Side-chain changes in a minibinder against a serine carboxypeptidase

Our starting design was a 69-residue minibinder that lay against its target, a peptidase S10 serine carboxypeptidase from Peronosporaceae, mainly through a helix and a strand. Every structure and binding outcome I describe was predicted by computer, and none was measured.

The target: MKTFERDVADLLNDGSIRVLIYNGDADVMCNWSGGLAWTRELEWKCQDEFNAAEEHAFVLAGQNNSPVGTVWTVGSLLTFVRVFNAGHFAPMDQPAVALEMINRFLKNEEL

The starting design: SKLEKFKKAAKVMAKAAGIEDEEEFLKGLVKQFEKQEKENPNAPLVLLPPENAPSYLGPQGVVFVLRPQ

Modelled complex:
Amino acid sequence: MKTFERDVADLLNDGSIRVLIYNGDADVMCNWSGGLAWTRELEWKCQDEFNAAEEHAFVLAGQNNSPVGTVWTVGSLLTFVRVFNAGHFAPMDQPAVALEMINRFLKNEEL
Amino acid sequence: SKLEKFKKAAKVMAKAAGIEDEEEFLKGLVKQFEKQEKENPNAPLVLLPPENAPSYLGPQGVVFVLRPQ
């Protein structure tokens, strides 16, 4: 557990690797708030900036009234996404949301 | 180097996905890396968890993207 967390922090500290972490909010195996807490506990050079970040609604194009998740992010390096109405296998439960999430992250576009 | 950073991220991914044979997993990913560098050297490198691998170390999914520059 601690070794994995240190490995992720080392990748973030490298500065050339961007990390997206996500949880479905209906996941009974891994609580999404625990996933966010885990992400906030990562000890890396921008930890304080990530922990100061305010959540933002994730909306699909043309659907501003129907958020599909919430996002915490710092610069272009670390992003955590709570995916609404998704269980343990979020890309299987919400394939359109997962596709858009990944595409925007790849293009370094705002979620 | 870009390859060494890719391998480091791939090892972290293997731990997250609970892959027992890391060497075989890395071998497949290195082949994918070489193909992408030949075809699209400026594209971001993306590591996605295997479709069947559960996340058991915290967050459900982790995606690593290496910057092309």

The binder's first helix covered target F4 and L11, with salt bridges to target D7 and D14. Binder residues 60 to 67 paired their backbone with the target's, from S16 to Y22, and a binder loop reached target I102 and L106. Each variant was built on the best design so far, which I call the working design.

We began with P59V+Q60H. Binder P59 had rested on target I21 and W38, while Q60 hydrogen-bonded to target Y22, D27 and G87. The variant's engagement with the target likely remained steady. V59 kept target W38 and H60 bonded to target H88, so the glutamine's network appeared replaceable. Without a gain, though, changes were not kept.

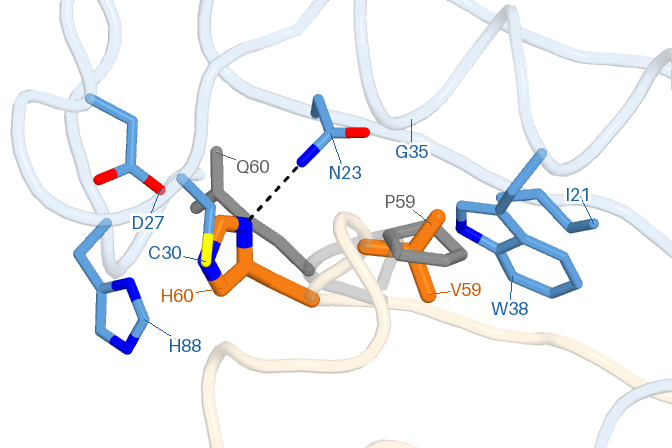
Q60H and P59V near target I21, W38 and H88, with old side chains gray, new ones orange and target residues blue. The close-ups each come from a single predicted structure, whose polar contacts are dashed; the discussion ignores those that don't recur across predictions.

In S55K+L57V, the serine had grazed target C30 and H88, and the leucine had leaned on target F4. The interface was predicted to bind no differently. K55 found no lasting partner and V57 only brushed F4, suggesting that this contact mattered little.

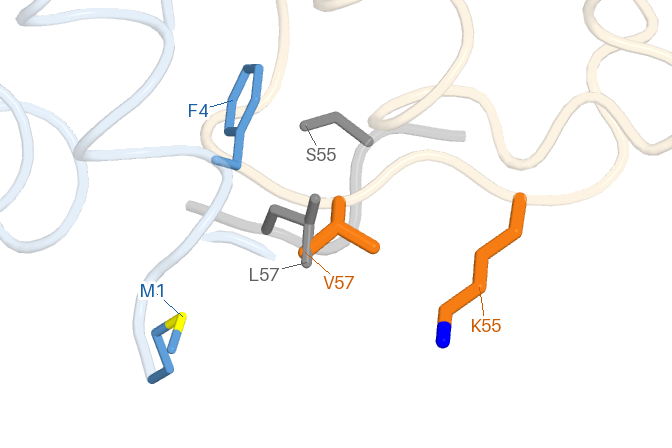
L57V and S55K with target M1 and F4.

K5A+A16L+F64Y changed the lysine bridging to target D14, the alanine on target F4, and the phenylalanine among target L11, I17 and V19. The modelled interaction suffered, and no reliable pose emerged. A lost salt bridge or a hydroxyl pushed into an oily site could explain that, but neither was tested alone.

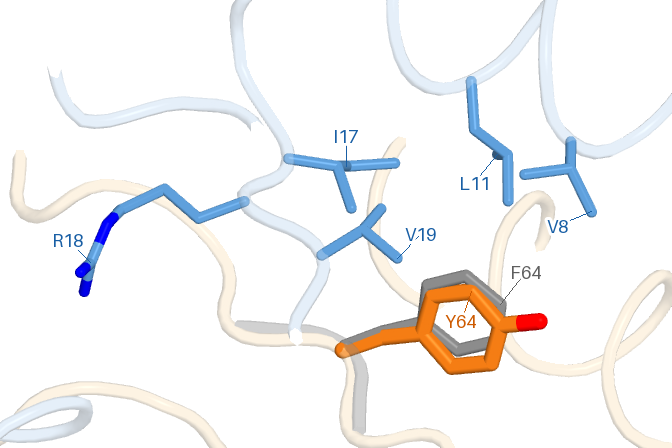
F64Y among target V8, L11, I17 and V19.

V46I+Q60N altered the valine on target L106 and the glutamine reaching target D27 and G87. If these changes were made, binding would probably be compromised. The binder's placement became uncertain, so I cannot tell whether the larger branched residue or the shorter amide was responsible.

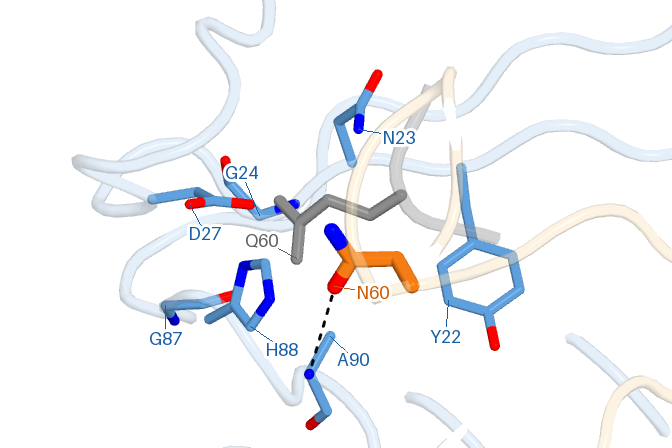
Q60N beside target Y22, N23, D27 and H88.

V12I+V63L enlarged two valines, one against target F4, D7 and L11, the other against target L20. Engagement likely faded. There was no trustworthy pose to inspect, but perhaps at least one site had no room for an extra carbon.

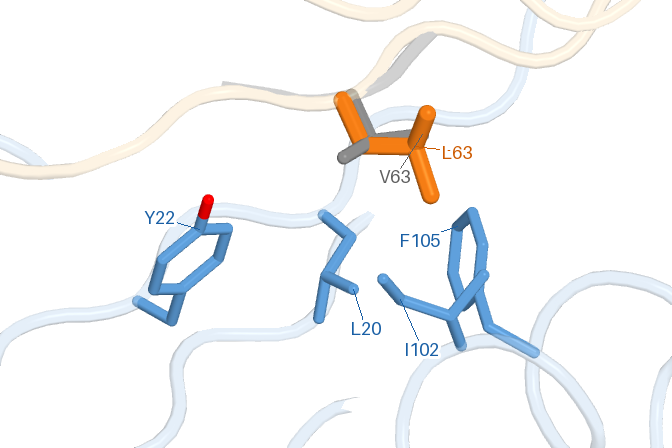
V63L with target L20, Y22, I102 and F105.

Next came K15R+L57M+R67I. K15 had paired with target D7, L57 had touched target F4, and R67 had met target S16, R18 and S76. The computed interface bound about equally well. R15 kept the salt bridge, M57 left F4, and I67 retained the backbone bond to S16 and contact with R18. Arginine at 67 seemed dispensable here.

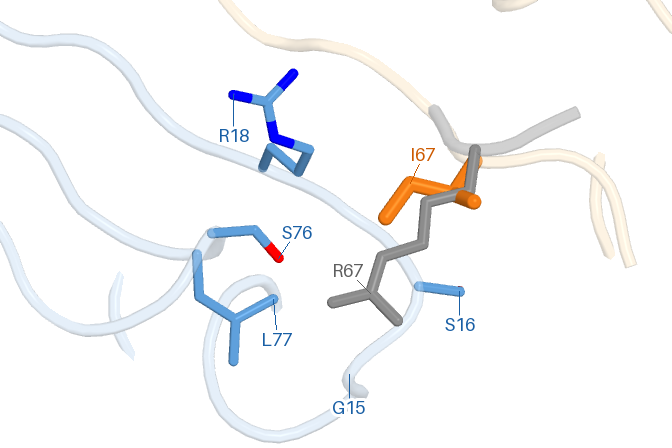
R67I near target S16, R18 and S76.

A9E+L57M+R67F revisited two of those positions and also changed the alanine facing target L11. The predicted interaction suffered, with no dependable placement. Since methionine at 57 had been tolerated, I suspect the charge beside L11 or the bulky ring at 67.

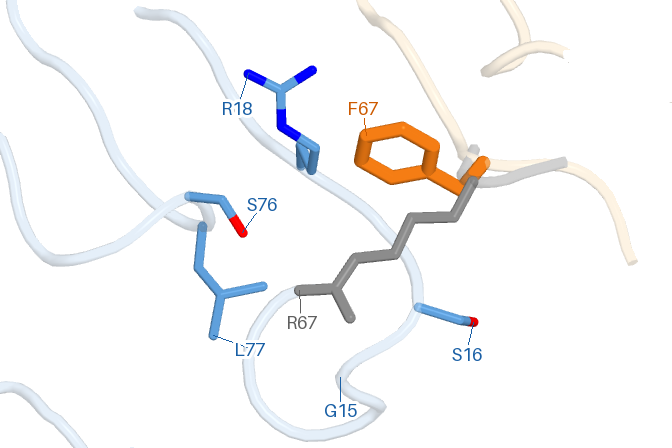
R67F near target S16, R18 and L77, with the variant laid onto the earlier design's pose.

A9D+V46E put acids where small nonpolar residues had met target L11 and L106. Binding would probably be weakened. The pose was unresolved, but burying a carboxylate against leucine generally strips away its water and offers nothing in return.

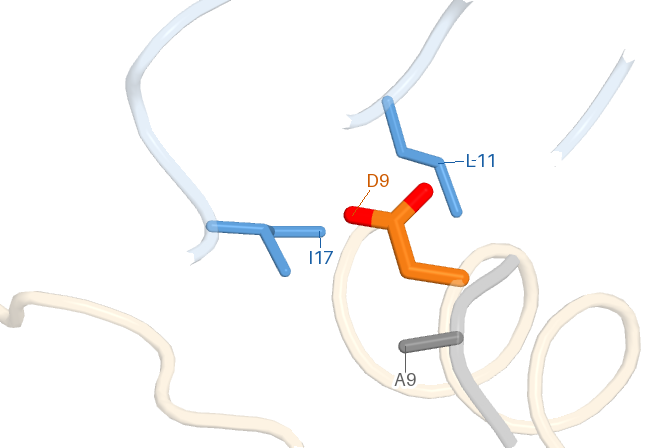
A9D beside target L11 and I17.

K8S+A9L replaced two residues that both lay against target L11. Engagement likely faded, and the binder found no convincing position. Leucine may have crowded position 9, or serine may have been too short to replace the lysine's packing.

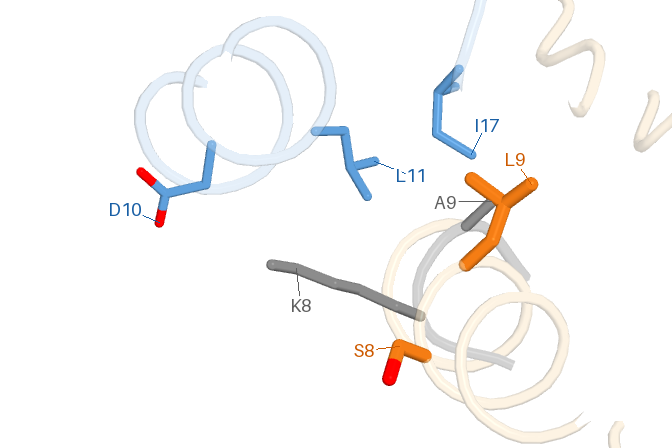
K8S and A9L with target D10, L11 and I17.

V46L+L57F enlarged the side chains touching target L106 and F4, respectively. This interface was predicted to bind better. L46 now met target I102, while F57 stayed on F4. Fuller hydrophobic packing at either site was a plausible reason, and both changes entered the working design.

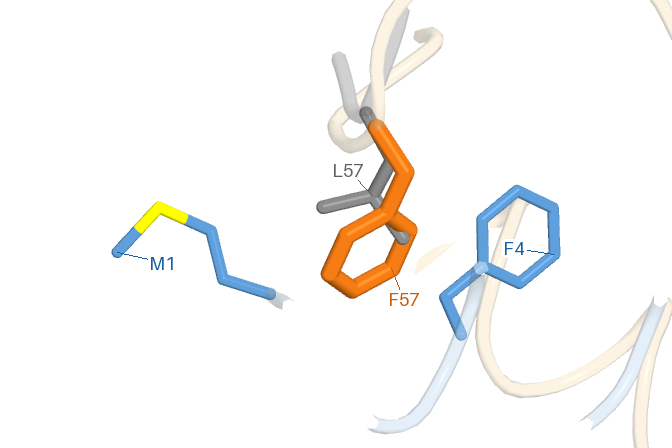
L57F with target M1 and F4.

K5Y+A9E replaced the lysine bonded to target D14 and S16 and the alanine on target L11. The modelled interaction suffered badly, leaving no credible pose. Removing a positive charge and adding a negative one probably suited this acidic target helix poorly.

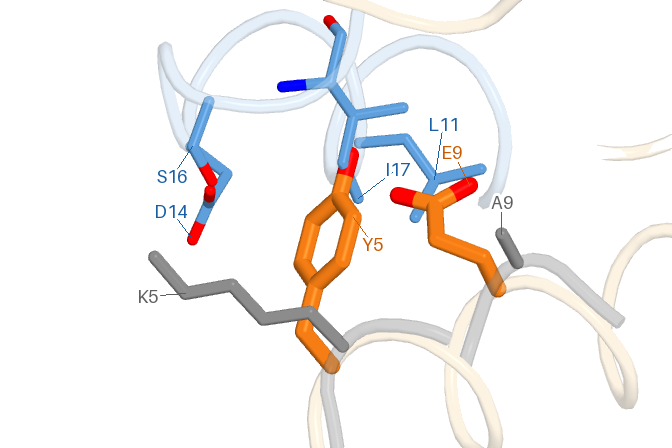
K5Y and A9E near target L11, D14 and S16, with the variant laid onto the earlier design's pose.

K2R+F57L+Q60H changed a lysine with no regular partner, the ring on target F4, and the glutamine bonded around target Y22, D27 and H88. Binding would probably be greatly improved, and this became the working design. R2 stayed free, L57 skimmed F4, and H60 bonded to target N23 and touched G35. Elsewhere, binder K5, A9 and V62 gained packing with target S16, I17 and F4. The benefit may have come from resettling the whole binder, since histidine had brought no gain alongside P59V earlier.

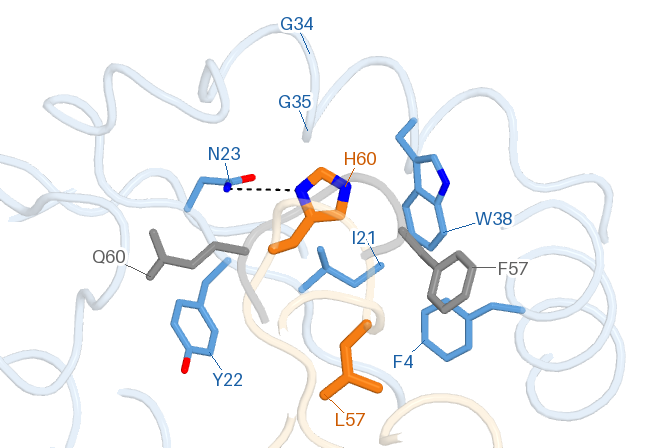
Q60H and F57L with target F4, N23 and G35.

V65P+R67S changed residues whose backbones paired with target R18 and S16. Engagement likely faded sharply, and no firm pose was found. Proline lacks the amide hydrogen used in strand pairing, making it my main suspect, although serine also shortened the reach of position 67.

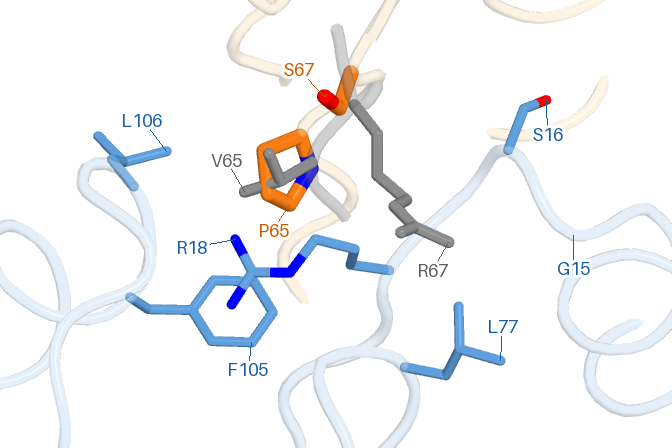
V65P and R67S near target S16, R18, F105 and L106.

In L45I+H60L+L66S, the old residues had respectively grazed target L106, bonded to target N23, and covered target S16 and I17. The predicted interaction suffered severely. With the placement uncertain, I can only infer a cost from losing a polar group at 60 or hydrophobic cover at 66.

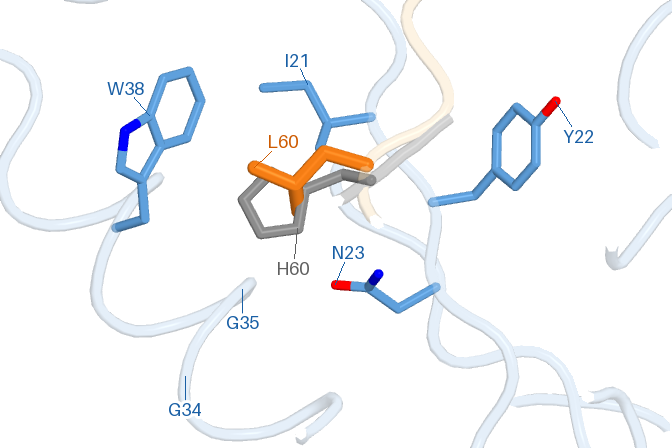
H60L beside target N23, G35 and W38.

K5L+A16K+L57F replaced the lysine paired with target D14, the alanine on target F4, and the leucine skimming that same ring. The interface was expected to bind far worse. L5 spread over target L11, D14, S16 and I17, K16 touched F4, and F57 had no stable contact. The salt bridges to target D14 and D7 were gone, and the added packing apparently could not compensate.

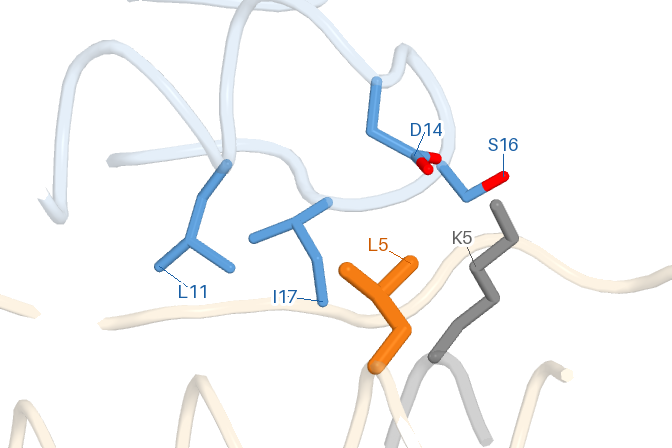
K5L among target L11, D14, S16 and I17.

A16V+P59V changed the alanine on target F4 and a proline by then only loosely near target N23, C30 and H88. Binding would probably be improved, so both changes were carried forward. V16 held F4, V59 reached target F89, and binder K15 packed against target D7, although binder H60 lost target N23. Valine against aromatic rings may have helped, though P59V had earlier appeared in a variant with no gain.

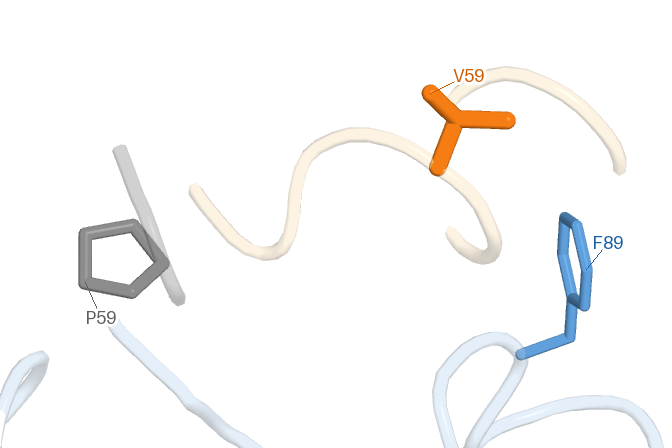
P59V beside target F89, with the old binder laid onto the new pose.

K15R+L66F altered the lysine bridging to target D7 and the leucine over target S16 and I17. Engagement likely dropped steeply. R15 lost the bridge, F66 kept only I17, and binder A9 came away from target L11 and I17. Because arginine had been tolerated before, the larger ring may have displaced the helix, though the surrounding design had also changed.

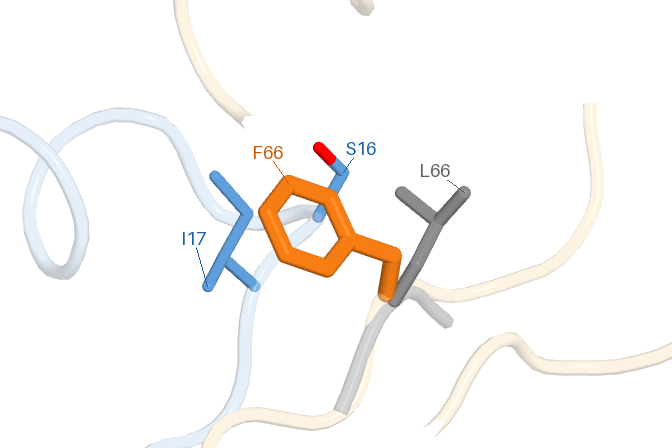
L66F with target S16 and I17.

In A9P+V12A+L57V, the first two residues had shared target L11, while L57 by now touched target I102 and bonded through its backbone to target Y22. The interface was computed to bind much worse, without a reliable pose. Proline could have disrupted the helix, and the smaller side chains could have left gaps.

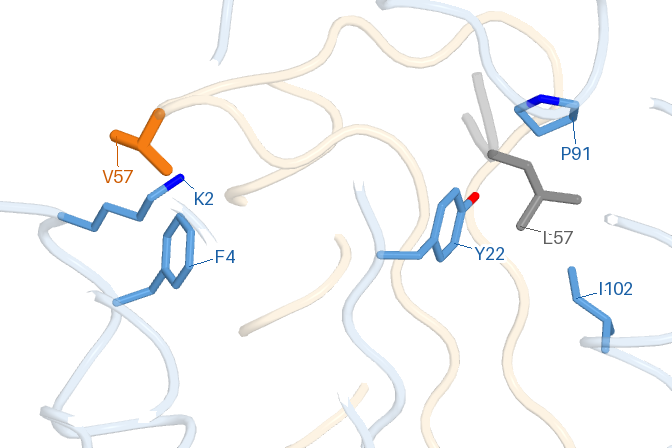
L57V near target F4, Y22 and I102, with the variant laid onto the earlier design's pose.

V16A+V62I+R67L changed the valines on target F4 and I21 and the arginine spanning target G15, S16, R18, S76 and L77. The predicted interaction suffered. A16 still met F4 and I62 added target V19, but L67 kept only S16 and R18, and the binder's first helix lost some packing. Since isoleucine at 67 had been tolerated, I would not blame the arginine's loss alone.

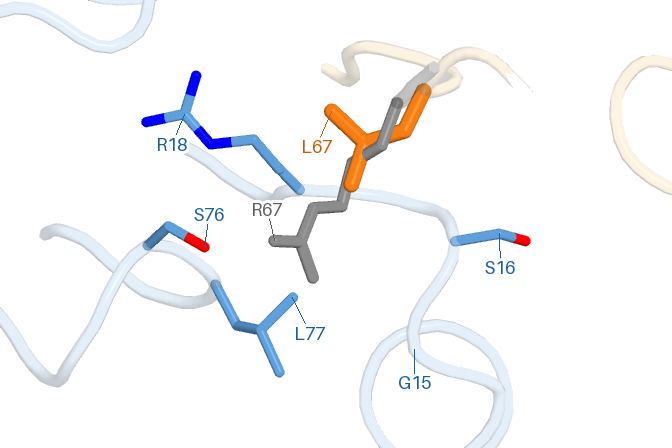
R67L near target G15, S16, R18, S76 and L77.

The best design overall therefore carried K2R+A16V+V46L+P59V+Q60H. It was predicted to bind far better than the start, with a confidently modelled interface.

Its sequence: SRLEKFKKAAKVMAKVAGIEDEEEFLKGLVKQFEKQEKENPNAPLLLLPPENAPSYLGVHGVVFVLRPQ

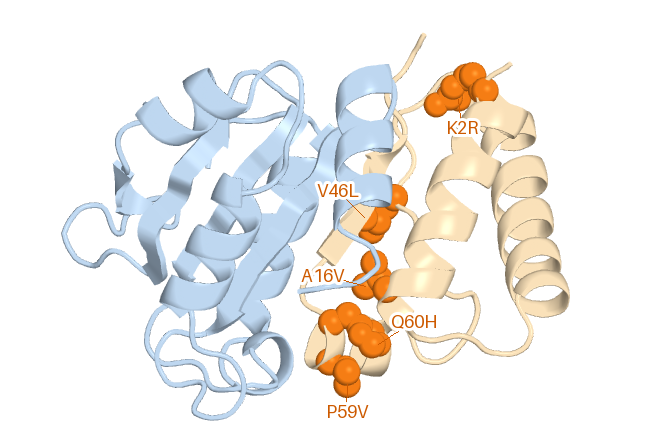
The final complex, with the target pale blue, the binder pale orange and side chains that differ from the start as orange spheres.

So what does this target want? The predictions favored a binder strand paired with target S16 to Y22, with valines at 62, 63 and 65, phenylalanine at 64 and leucine at 66. Arginine at 67 made broad contact, though it was not always needed. On the binder's first helix, they favored lysines at 5 and 15 for target D14 and D7, K8, a small A9 and V12 around target L11, and valine at 16 against target F4. They also favored leucine at 46 on target I102, valine at 59 on target F89, and histidine at 60, although each gain came in combination and position 57 depended on its context. The things to avoid, as far as these grouped changes could show, were acids facing hydrophobic patches, extra bulk at 9 or 66, loss of the helix's salt bridges, and proline within the first helix or the paired strand.